Designing a Minibinder Against a Bacterial FRG Domain-Containing Protein

Let me begin with an isoleucine, a greasy side chain lying among charged and aromatic neighbours on our target, a bacterial FRG domain-containing protein. Over it lay two helices of a 63-residue minibinder.

Here is the target: MSKHSDNIFCEYTINSWEDCRKLFRSIEKWVFRGQSNSQWSLQTTLERGAKINNSNIRDIPMIERNIIEKFQRRAFHYLEKPPEVENVLEWLSLIQHHGGPTRLLDFSYSYFVALFFSIDQALQESTVFCLNKKLINAKGLETEKWRGLEDEKYFGTRIYCNEKLIEQTSSPLVMLIEPFNIHERLSSQQGLFAIPFEGHQAFEYNLSLTVNRFRKELPISKIIDNHDEDLIELLNQECALLKVNIPKDFHNEIRRELKLMNISSETIYPGIDGFTKSLYGEFDINYRS

And here is the starting binder: SYVERFREEAKGLNRKEIYELFKESGNEIRDEVKDPEERRRLQEELEEAYFEAVREWRERLRQ

Predicted complex (target, then binder):
């Protein structure tokens, strides 16, 4: 039974690689996140950790603060140039980079990178989440103005985001922002963060309140089939949230196409570790294209 | 320079005042610097100066 009131995404399942390419080209200025199981929601590692450990949702902001403080105390021994203590966004970026739990979700400007992550270790239907960054930021500003924001010029800047993180305000909002420092991994993945600001609520709750309208009935198949520029413009002006499901039957074809475009574990993961990980491909001699 | 003026004017300000000064200085850069790459570079320098000013304010409180 569909929980229609809980579904904030316009949803589409591709029927071919060609449809996949046409759709993503129509929204190429959006941001993308691949997930290897289409049943997974957009969920932060902090949120997942709390759920697994049966933590009280009201404790999540305190848990995150304790994580940051613990990391800061130990990281000064390992970092040559640690961030300023009050640069919370940068500390969260570092924790995320090293595999720690944060409220950040990684997105990419490249749908090819997102496609790679959606199929890399997938055993079933996978998904690419597509967020219309321009529209989400515009709707987020609109929402914050309704809440009393007076200084519009700084909405969506890194310092604005950082100050909201320090204040721990209970104002549900998602912003898409680049970190202060772009680490090698973020650069190779063309990465940015999606940040939920209501720390004791789910990521998707924050996202739903950032955008207060959802269009489930946009004619995605017509856009793909007809290459209709008016419908593409309507999609980009009216849809903020799109979930693109990728049946397993297409995963091998997509993997081969991505490899021809030099998108693989070797190029996505920096250094010798990425190359070394790619060597497992040598066991599948029938997979090579 | 815009950033050196910010640093000088931020001396002695509390955290809220530093944030307001940061916004004023950022507006000056946005309004007066027309080259997009120079504007971006100056804004990034201003962000670094902001955190330096906040650290200095916090250090004054500990005395």
């Amino acid at each position: 039974m569909s929980k229609h009131s809980d579904n904030i995404f316009c949803e589409y399942t591709i029927n071919s690689w060609e449809d996949c390419r046409k759709l993503f080209r129509s929204i190429e200025k959006w941001v993308f996140r691949g997930q290897s199981n289409s049943q997974w929601s957009l969920q932060t590692t902090l949120e997942r950790g709390a759920k697994i450990n049966n933590s009280n949702i009201r404790d999540i902001p305190m848990i995150e603060r304790n994580i940051i403080e613990k990391f800061q105390r130990r990281a000064f021994h390992y970092l040559e140039k640690p961030p300023e203590v009050e640069n919370v966004l940068e500390w969260l970026s570092l924790i995320q980079h090293h595999g720690g739990p944060t409220r950040l979700l990684d997105f990419s400007y490249s749908y090819f990178v997102a496609l790679f992550f959606s199929i890399d270790q997938a055993l079933q239907e996978s998904t690419v989440f597509c967020l219309n960054k321009k529209l989400i930021n515009a709707k987020g500003l609109e929402t914050e103005k309704w809440r009393g924001l007076e200084d519009e010029k700084y909405f969506g800047t890194r310092i604005y985001c950082n100050e909201k993180l320090i204040e721990q305000t209970s104002s549900p909002l998602v912003m898409l922002i680049e970190p202060f420092n772009i680490h090698e991994r973020l650069s190779s993945q063309q990465g940015l963060f999606a940040i939920p600001f209501e720390g004791h609520q789910a990521f998707e709750y924050n996202l739903s309140l950032t955008v207060n309208r959802f269009r489930k009935e946009l004619p995605i198949s017509k856009i793909i089939d007809n290459h209709d520029e008016d419908l593409i413009e309507l999609l980009n002006q009216e849809c903020a949230l799109l979930k693109v499901n990728i049946p397993k039957d297409f995963h091998n074809e997509i993997r081969r196409e991505l490899k021809l475009m030099n998108i693989s574990s070797e190029t996505i993961y920096p250094g010798i570790d990425g190359f070394t990980k790619s060597l497992y491909g040598e066991f599948d001699i029938n997979y090579r294209s | 320079s815009y950033v050196e003026r910010f640093r000088e004017e931020a001396k002695g300000l509390n955290r809220k005042e530093i944030y307001e000064l940061f916004k004023e200085s950022g507006n000056e850069i946005r309004d007066e610097v027309k080259d997009p790459e120079e504007r971006r570079r100056l804004q990034e320098e201003l962000e670094e100066a902001y955190f330096e000013a906040v650290r200095e304010w916090r250090e004054r409180l500990r005395q």

Every verdict on binding that I give came from scoring predicted structures, with nothing measured.

That isoleucine was the target's Ile159, and the binder surrounded it with Tyr19 and Phe22 from helix 2 and Glu47, Tyr50 and Phe51 from helix 3. Nearby, binder arginines paired with the target's Glu84, Glu86 and Glu163. At each step, a script made replacements in the best design so far, which I'll call the current lead.

1. I'd call tyrosine in place of Arg40, together with asparagine in place of Glu52, a predicted loser for binding the target. On binder helix 3, Arg40 had no lasting partner, and the tyrosine only grazed the target's Ile182. Position 52 brushed the target's Glu84 both before and after. Such faint contacts didn't explain the loss, I couldn't blame either replacement alone, and both were dropped.

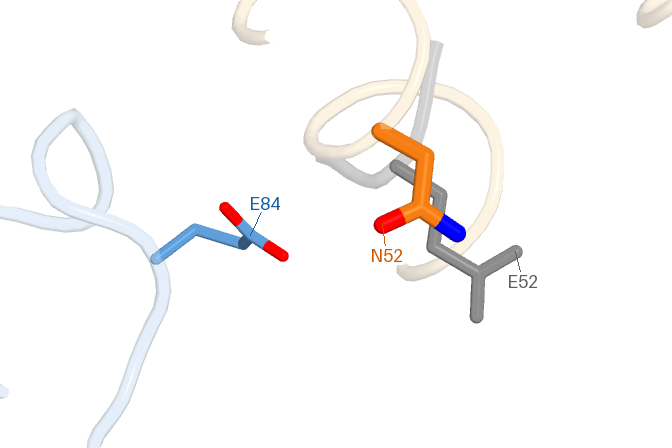
Asparagine (orange) in place of the binder's Glu52 (gray), with the target's Glu84 in blue. Dashes in these pictures mark polar contacts in a single prediction; the text follows the consensus of the predictions, so the two can differ.

2. With the current lead as the baseline, methionine in place of Arg15 sharply lowered predicted affinity. The arginine, on binder helix 2, had formed a salt bridge with the target's Glu163; with methionine, the binder could not be placed reliably. Methionine is long and flexible but uncharged, so I inferred that the charge mattered. Arg15 stayed.

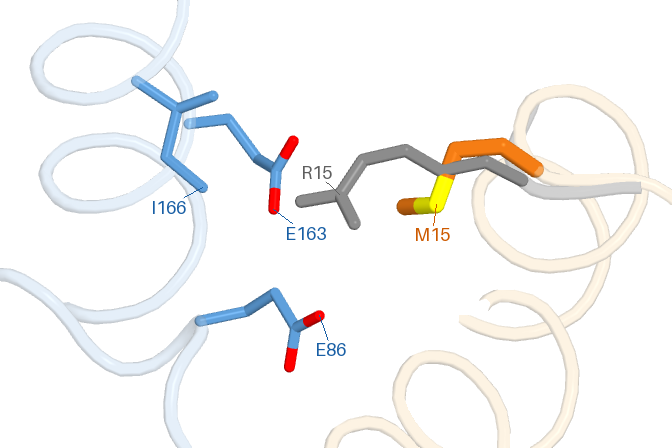
Methionine in place of Arg15, laid onto the earlier design's pose, with target residues Glu86, Glu163 and Ile166.

3. According to the structural model, tyrosine in place of Phe51 decreased binding. From binder helix 3, the phenylalanine had nestled among the target's Glu84, Glu86, Asn87, Ile159, Asn162 and Phe180. The tyrosine variant's position on the target was uncertain. Perhaps the added hydroxyl at the ring's tip had to shed water without finding a good partner. The starting design remained the current lead.

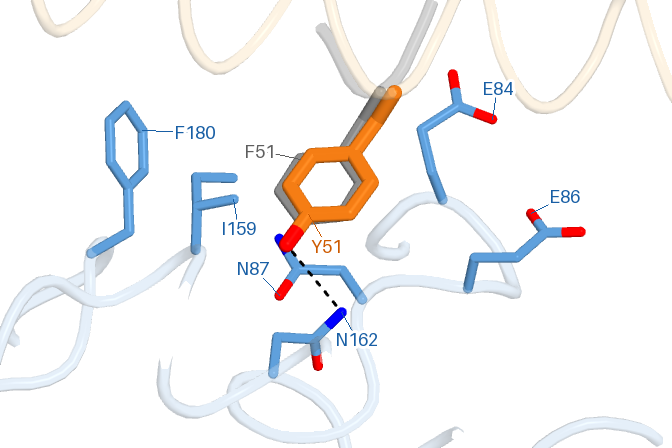
Tyrosine in place of Phe51, among target residues Glu84, Glu86, Asn87, Ile159, Asn162 and Phe180.

4. For phenylalanine in place of Lys23, the computed result was a gain in binding over the current lead. The lysine, on binder helix 2, had rested against the target's Asp151 and Tyr154, making a backbone hydrogen bond to the latter. The ring instead lay against the target's Tyr154, Thr157, Ile159 and Tyr160. Covering that largely nonpolar patch apparently outweighed losing both the hydrogen bond and binder Phe22's contact with target Tyr154. Phe23 was carried forward.

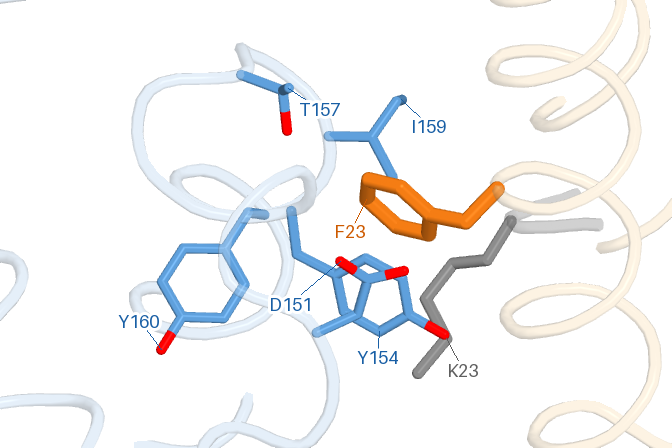
Phenylalanine in place of Lys23, with target residues Asp151, Tyr154, Thr157, Ile159 and Tyr160.

5. I'd call alanine in place of Phe22 a heavy loser for predicted binding. This ring on binder helix 2 had leaned on the target's Ile159, and without it no trustworthy arrangement emerged. A lone methyl group probably left a hollow beside the isoleucine. Phe22 was retained.

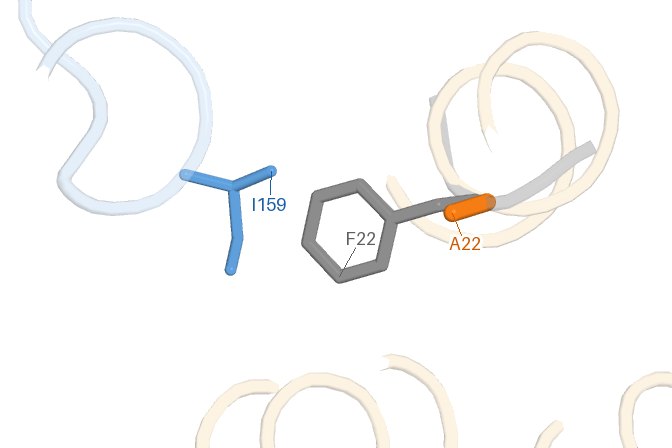
Alanine in place of Phe22, laid onto the earlier design's pose, with the target's Ile159.

6. Against the current lead, glutamine in place of Asn27 raised predicted affinity. The asparagine, on binder helix 2, had skimmed the target's Asp151 and Lys153, and the longer glutamine skimmed only Lys153. Meanwhile, binder Phe23 lost touch with target Tyr160, and binder Arg30 and Asp31 let go of target Lys153. The contacts offered no explanation for the gain, but Gln27 joined the current lead.

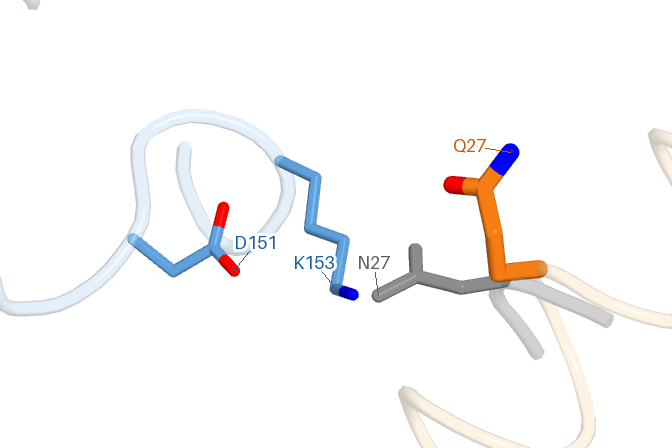
Glutamine in place of Asn27, near the target's Asp151 and Lys153.

7. According to the model, arginine in place of Glu44 left binding essentially unaffected. From binder helix 3, the glutamate had just reached the target's Arg158, while the arginine made glancing contact with the target's Phe180 and Ile182. The position seemed too loosely engaged for even a charge reversal to matter. Glu44 stayed.

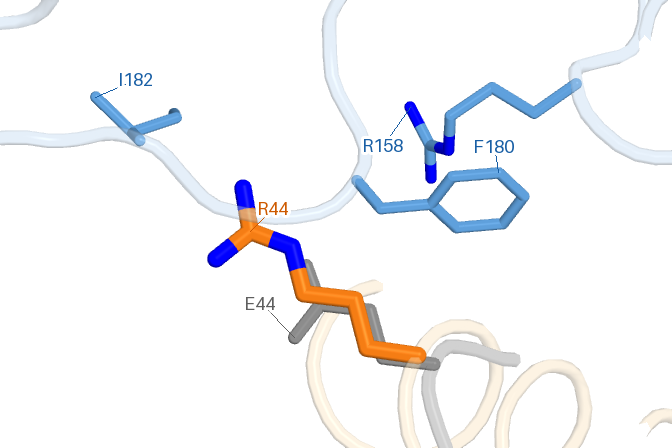
Arginine in place of Glu44, with target residues Arg158, Phe180 and Ile182.

8. For tryptophan in place of Phe51, predicted binding came out about level with the current lead. The larger ring kept the old neighbours except the target's Phe180, which the binder's Glu44 and Glu48 picked up. Binder Arg58 gained a salt bridge to target Glu84, while binder Arg15 lost one to target Glu86, and binder Tyr50 lost its hydrogen bond to target Glu163. These exchanges may have cancelled out, and the current lead kept Phe51.

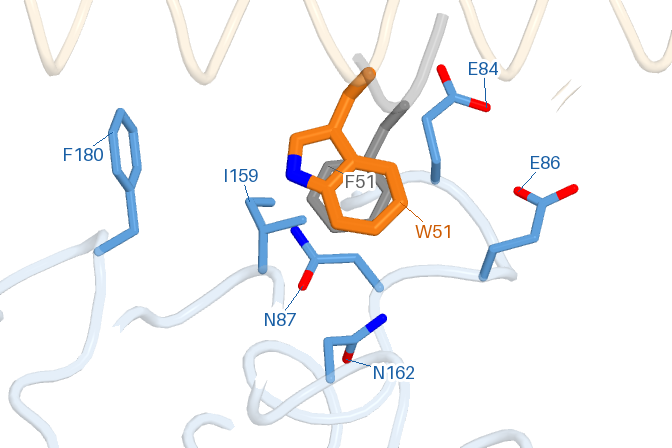
Tryptophan in place of Phe51, among target residues Glu84, Glu86, Asn87, Ile159, Asn162 and Phe180.

9. I'd call serine in place of Phe23 a loser for modelled binding, by a wide margin. The serine hydrogen-bonded to the target's Asp151 and still met Tyr154, but gave up the ring's contacts with Thr157 and Ile159. Binder Arg15 also lost its bridge to target Glu86. An exposed hydrogen bond competes with water, so it was probably a poor trade for nonpolar packing. The serine was discarded.

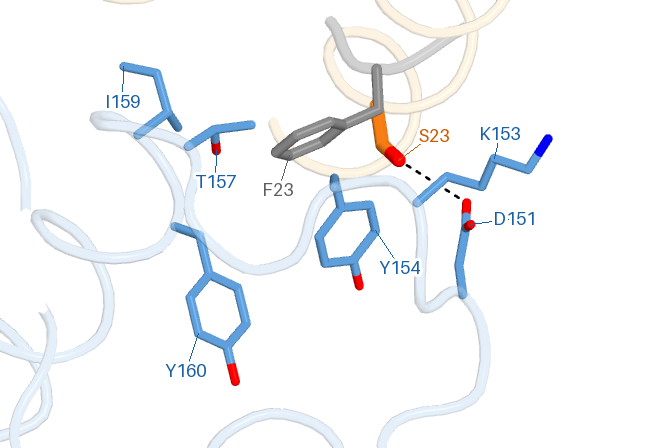
Serine in place of Phe23, with target residues Asp151, Lys153, Tyr154, Thr157, Ile159 and Tyr160.

10. With the current lead as the baseline, phenylalanine in place of Tyr19 plus tryptophan in place of Phe51 raised expected affinity. On binder helix 2, Phe19 kept the tyrosine's contacts with the target's Tyr154, Ile159 and Glu163 and added Tyr160. Binder Trp51 again ceded target Phe180 to binder Glu44 and Glu48, and binder Phe23 reached target Lys153. Since tryptophan alone had been neutral, the gain pointed to Phe19, by itself or in concert with Trp51. Losing the hydroxyl may have let the ring settle more snugly. Both replacements were carried forward.

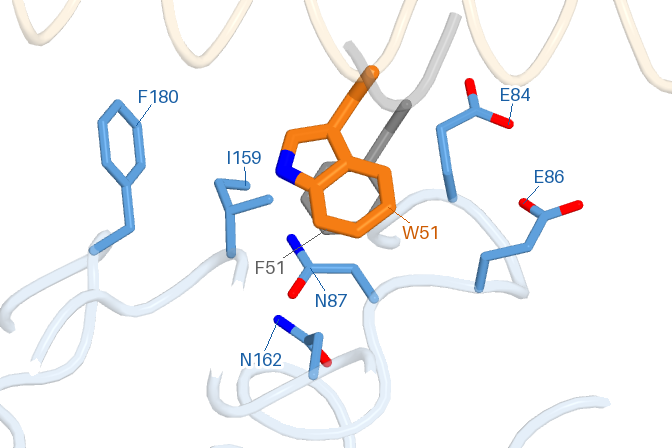
Tryptophan in place of Phe51 in the double replacement, with target residues Glu84, Glu86, Asn87, Ile159, Asn162 and Phe180.

11. In the structural model, isoleucine in place of Phe22 greatly decreased binding. Like the ring, it touched the target's Ile159, but the binder shifted, bringing its Ile22, Gln43 and Leu46 against the target's Phe155. Binder Phe19 parted from target Tyr154, and binder Phe23 from target Lys153. Taken with the alanine result, this suggested that being hydrophobic wasn't enough, and that the ring's size and flatness mattered. Phe22 stayed.

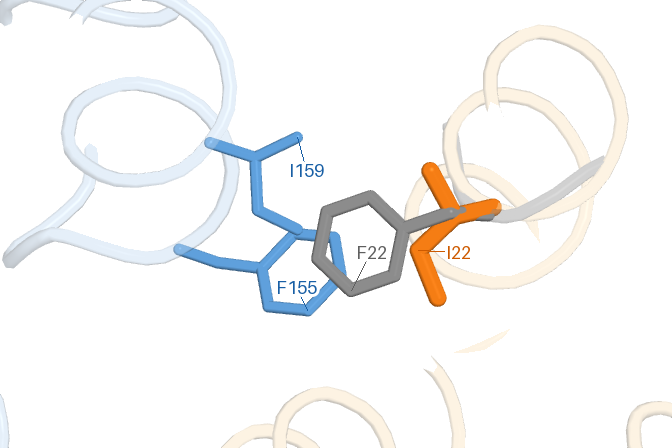
Isoleucine in place of Phe22, with the old binder laid onto the new pose, beside the target's Phe155 and Ile159.

12. For valine in place of Phe23, the computed result was a large loss of binding relative to the current lead. The ring had spanned the target's Lys153, Tyr154, Thr157 and Ile159, whereas valine met only Tyr160. The binder moved again, making new contacts elsewhere but pulling its Phe19 off target Tyr154. Valine, like serine, was presumably too short to cover the patch, and it was dropped.

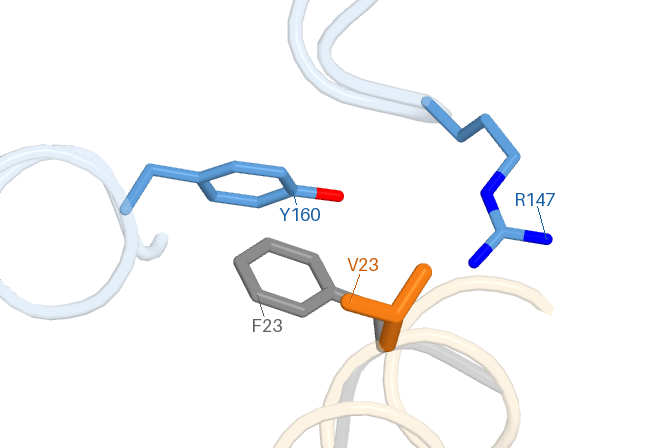
Valine in place of Phe23, with the old binder laid onto the new pose, beside the target's Arg147 and Tyr160.

13. I'd call lysine in place of Phe23, with aspartate in place of Gln27, a big loser for predicted binding. Of the ring's target partners, lysine kept only Tyr154. Binder Gln27 had by now settled against target Lys153, whereas the aspartate put its negative charge near target Asp151. Lost packing and repulsion could both have contributed, and step 4 had already favored phenylalanine over lysine. Neither replacement was kept.

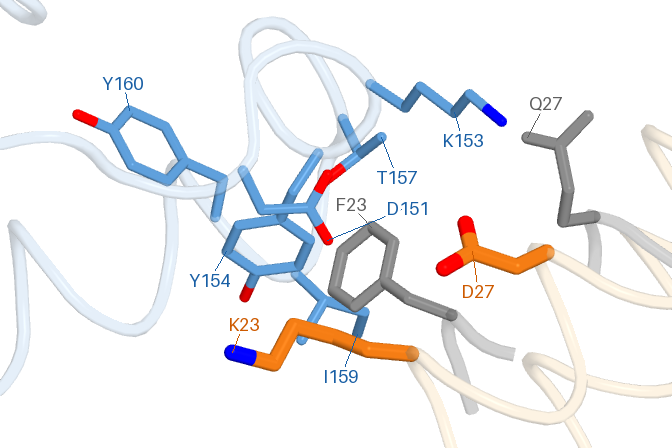
Lysine in place of Phe23 and aspartate in place of Gln27, with target residues Asp151, Lys153, Tyr154, Thr157, Ile159 and Tyr160.

14. Compared with the current lead, arginine in place of Glu47 steeply lowered predicted affinity. The glutamate, on binder helix 3, had formed a salt bridge with the target's Arg158 while lying against Ile159 and Phe180. The arginine variant found no convincing way to sit on the target, plausibly because two positive charges would now face each other. Glu47 stayed.

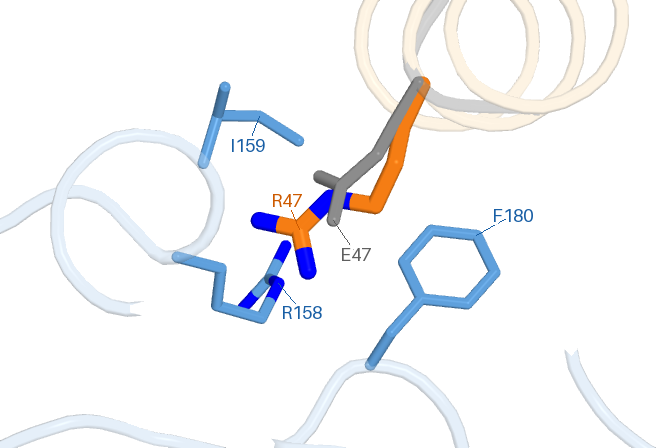
Arginine in place of Glu47, laid onto the earlier design's pose, with target residues Arg158, Ile159 and Phe180.

So the best design was the one from step 10, carrying Phe19, Phe23, Gln27 and Trp51. Its interface was modelled with confidence, and its predicted binding was far better than the starting design's.

Here is its sequence: SYVERFREEAKGLNRKEIFELFFESGQEIRDEVKDPEERRRLQEELEEAYWEAVREWRERLRQ

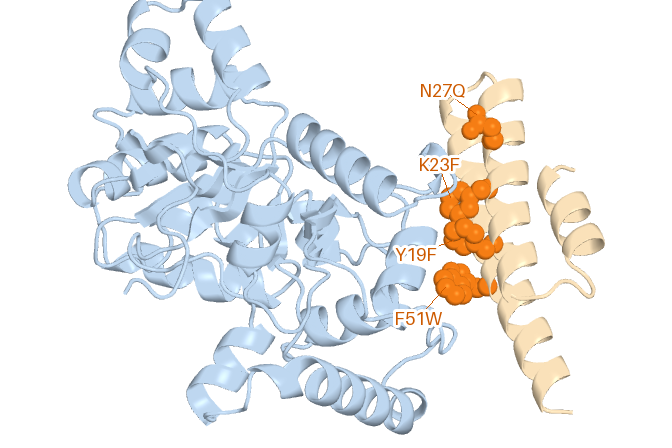
The whole final complex, with the target in pale blue, the binder in pale orange and the side chains that differ from the start as orange spheres.

What, then, did this target want? The predictions favored aromatic rings around its Ile159, with phenylalanines at binder positions 19, 22 and 23, and either phenylalanine or tryptophan at 51. They also favored complementary charges, with binder Arg15 facing target Glu163 and binder Glu47 facing target Arg158. The binder's Arg55 and Arg58 paired with target glutamates too, though neither was tested. At binder position 27, glutamine was preferred to asparagine, for reasons that remained unclear.

As for what to avoid on the binder, the predictions argued against small or branched side chains at 22 and 23, lysine at 23, tyrosine at 51, removing the charge at 15 and reversing it at 47. More tentatively, they favored keeping an acid at 27 away from the target's Asp151.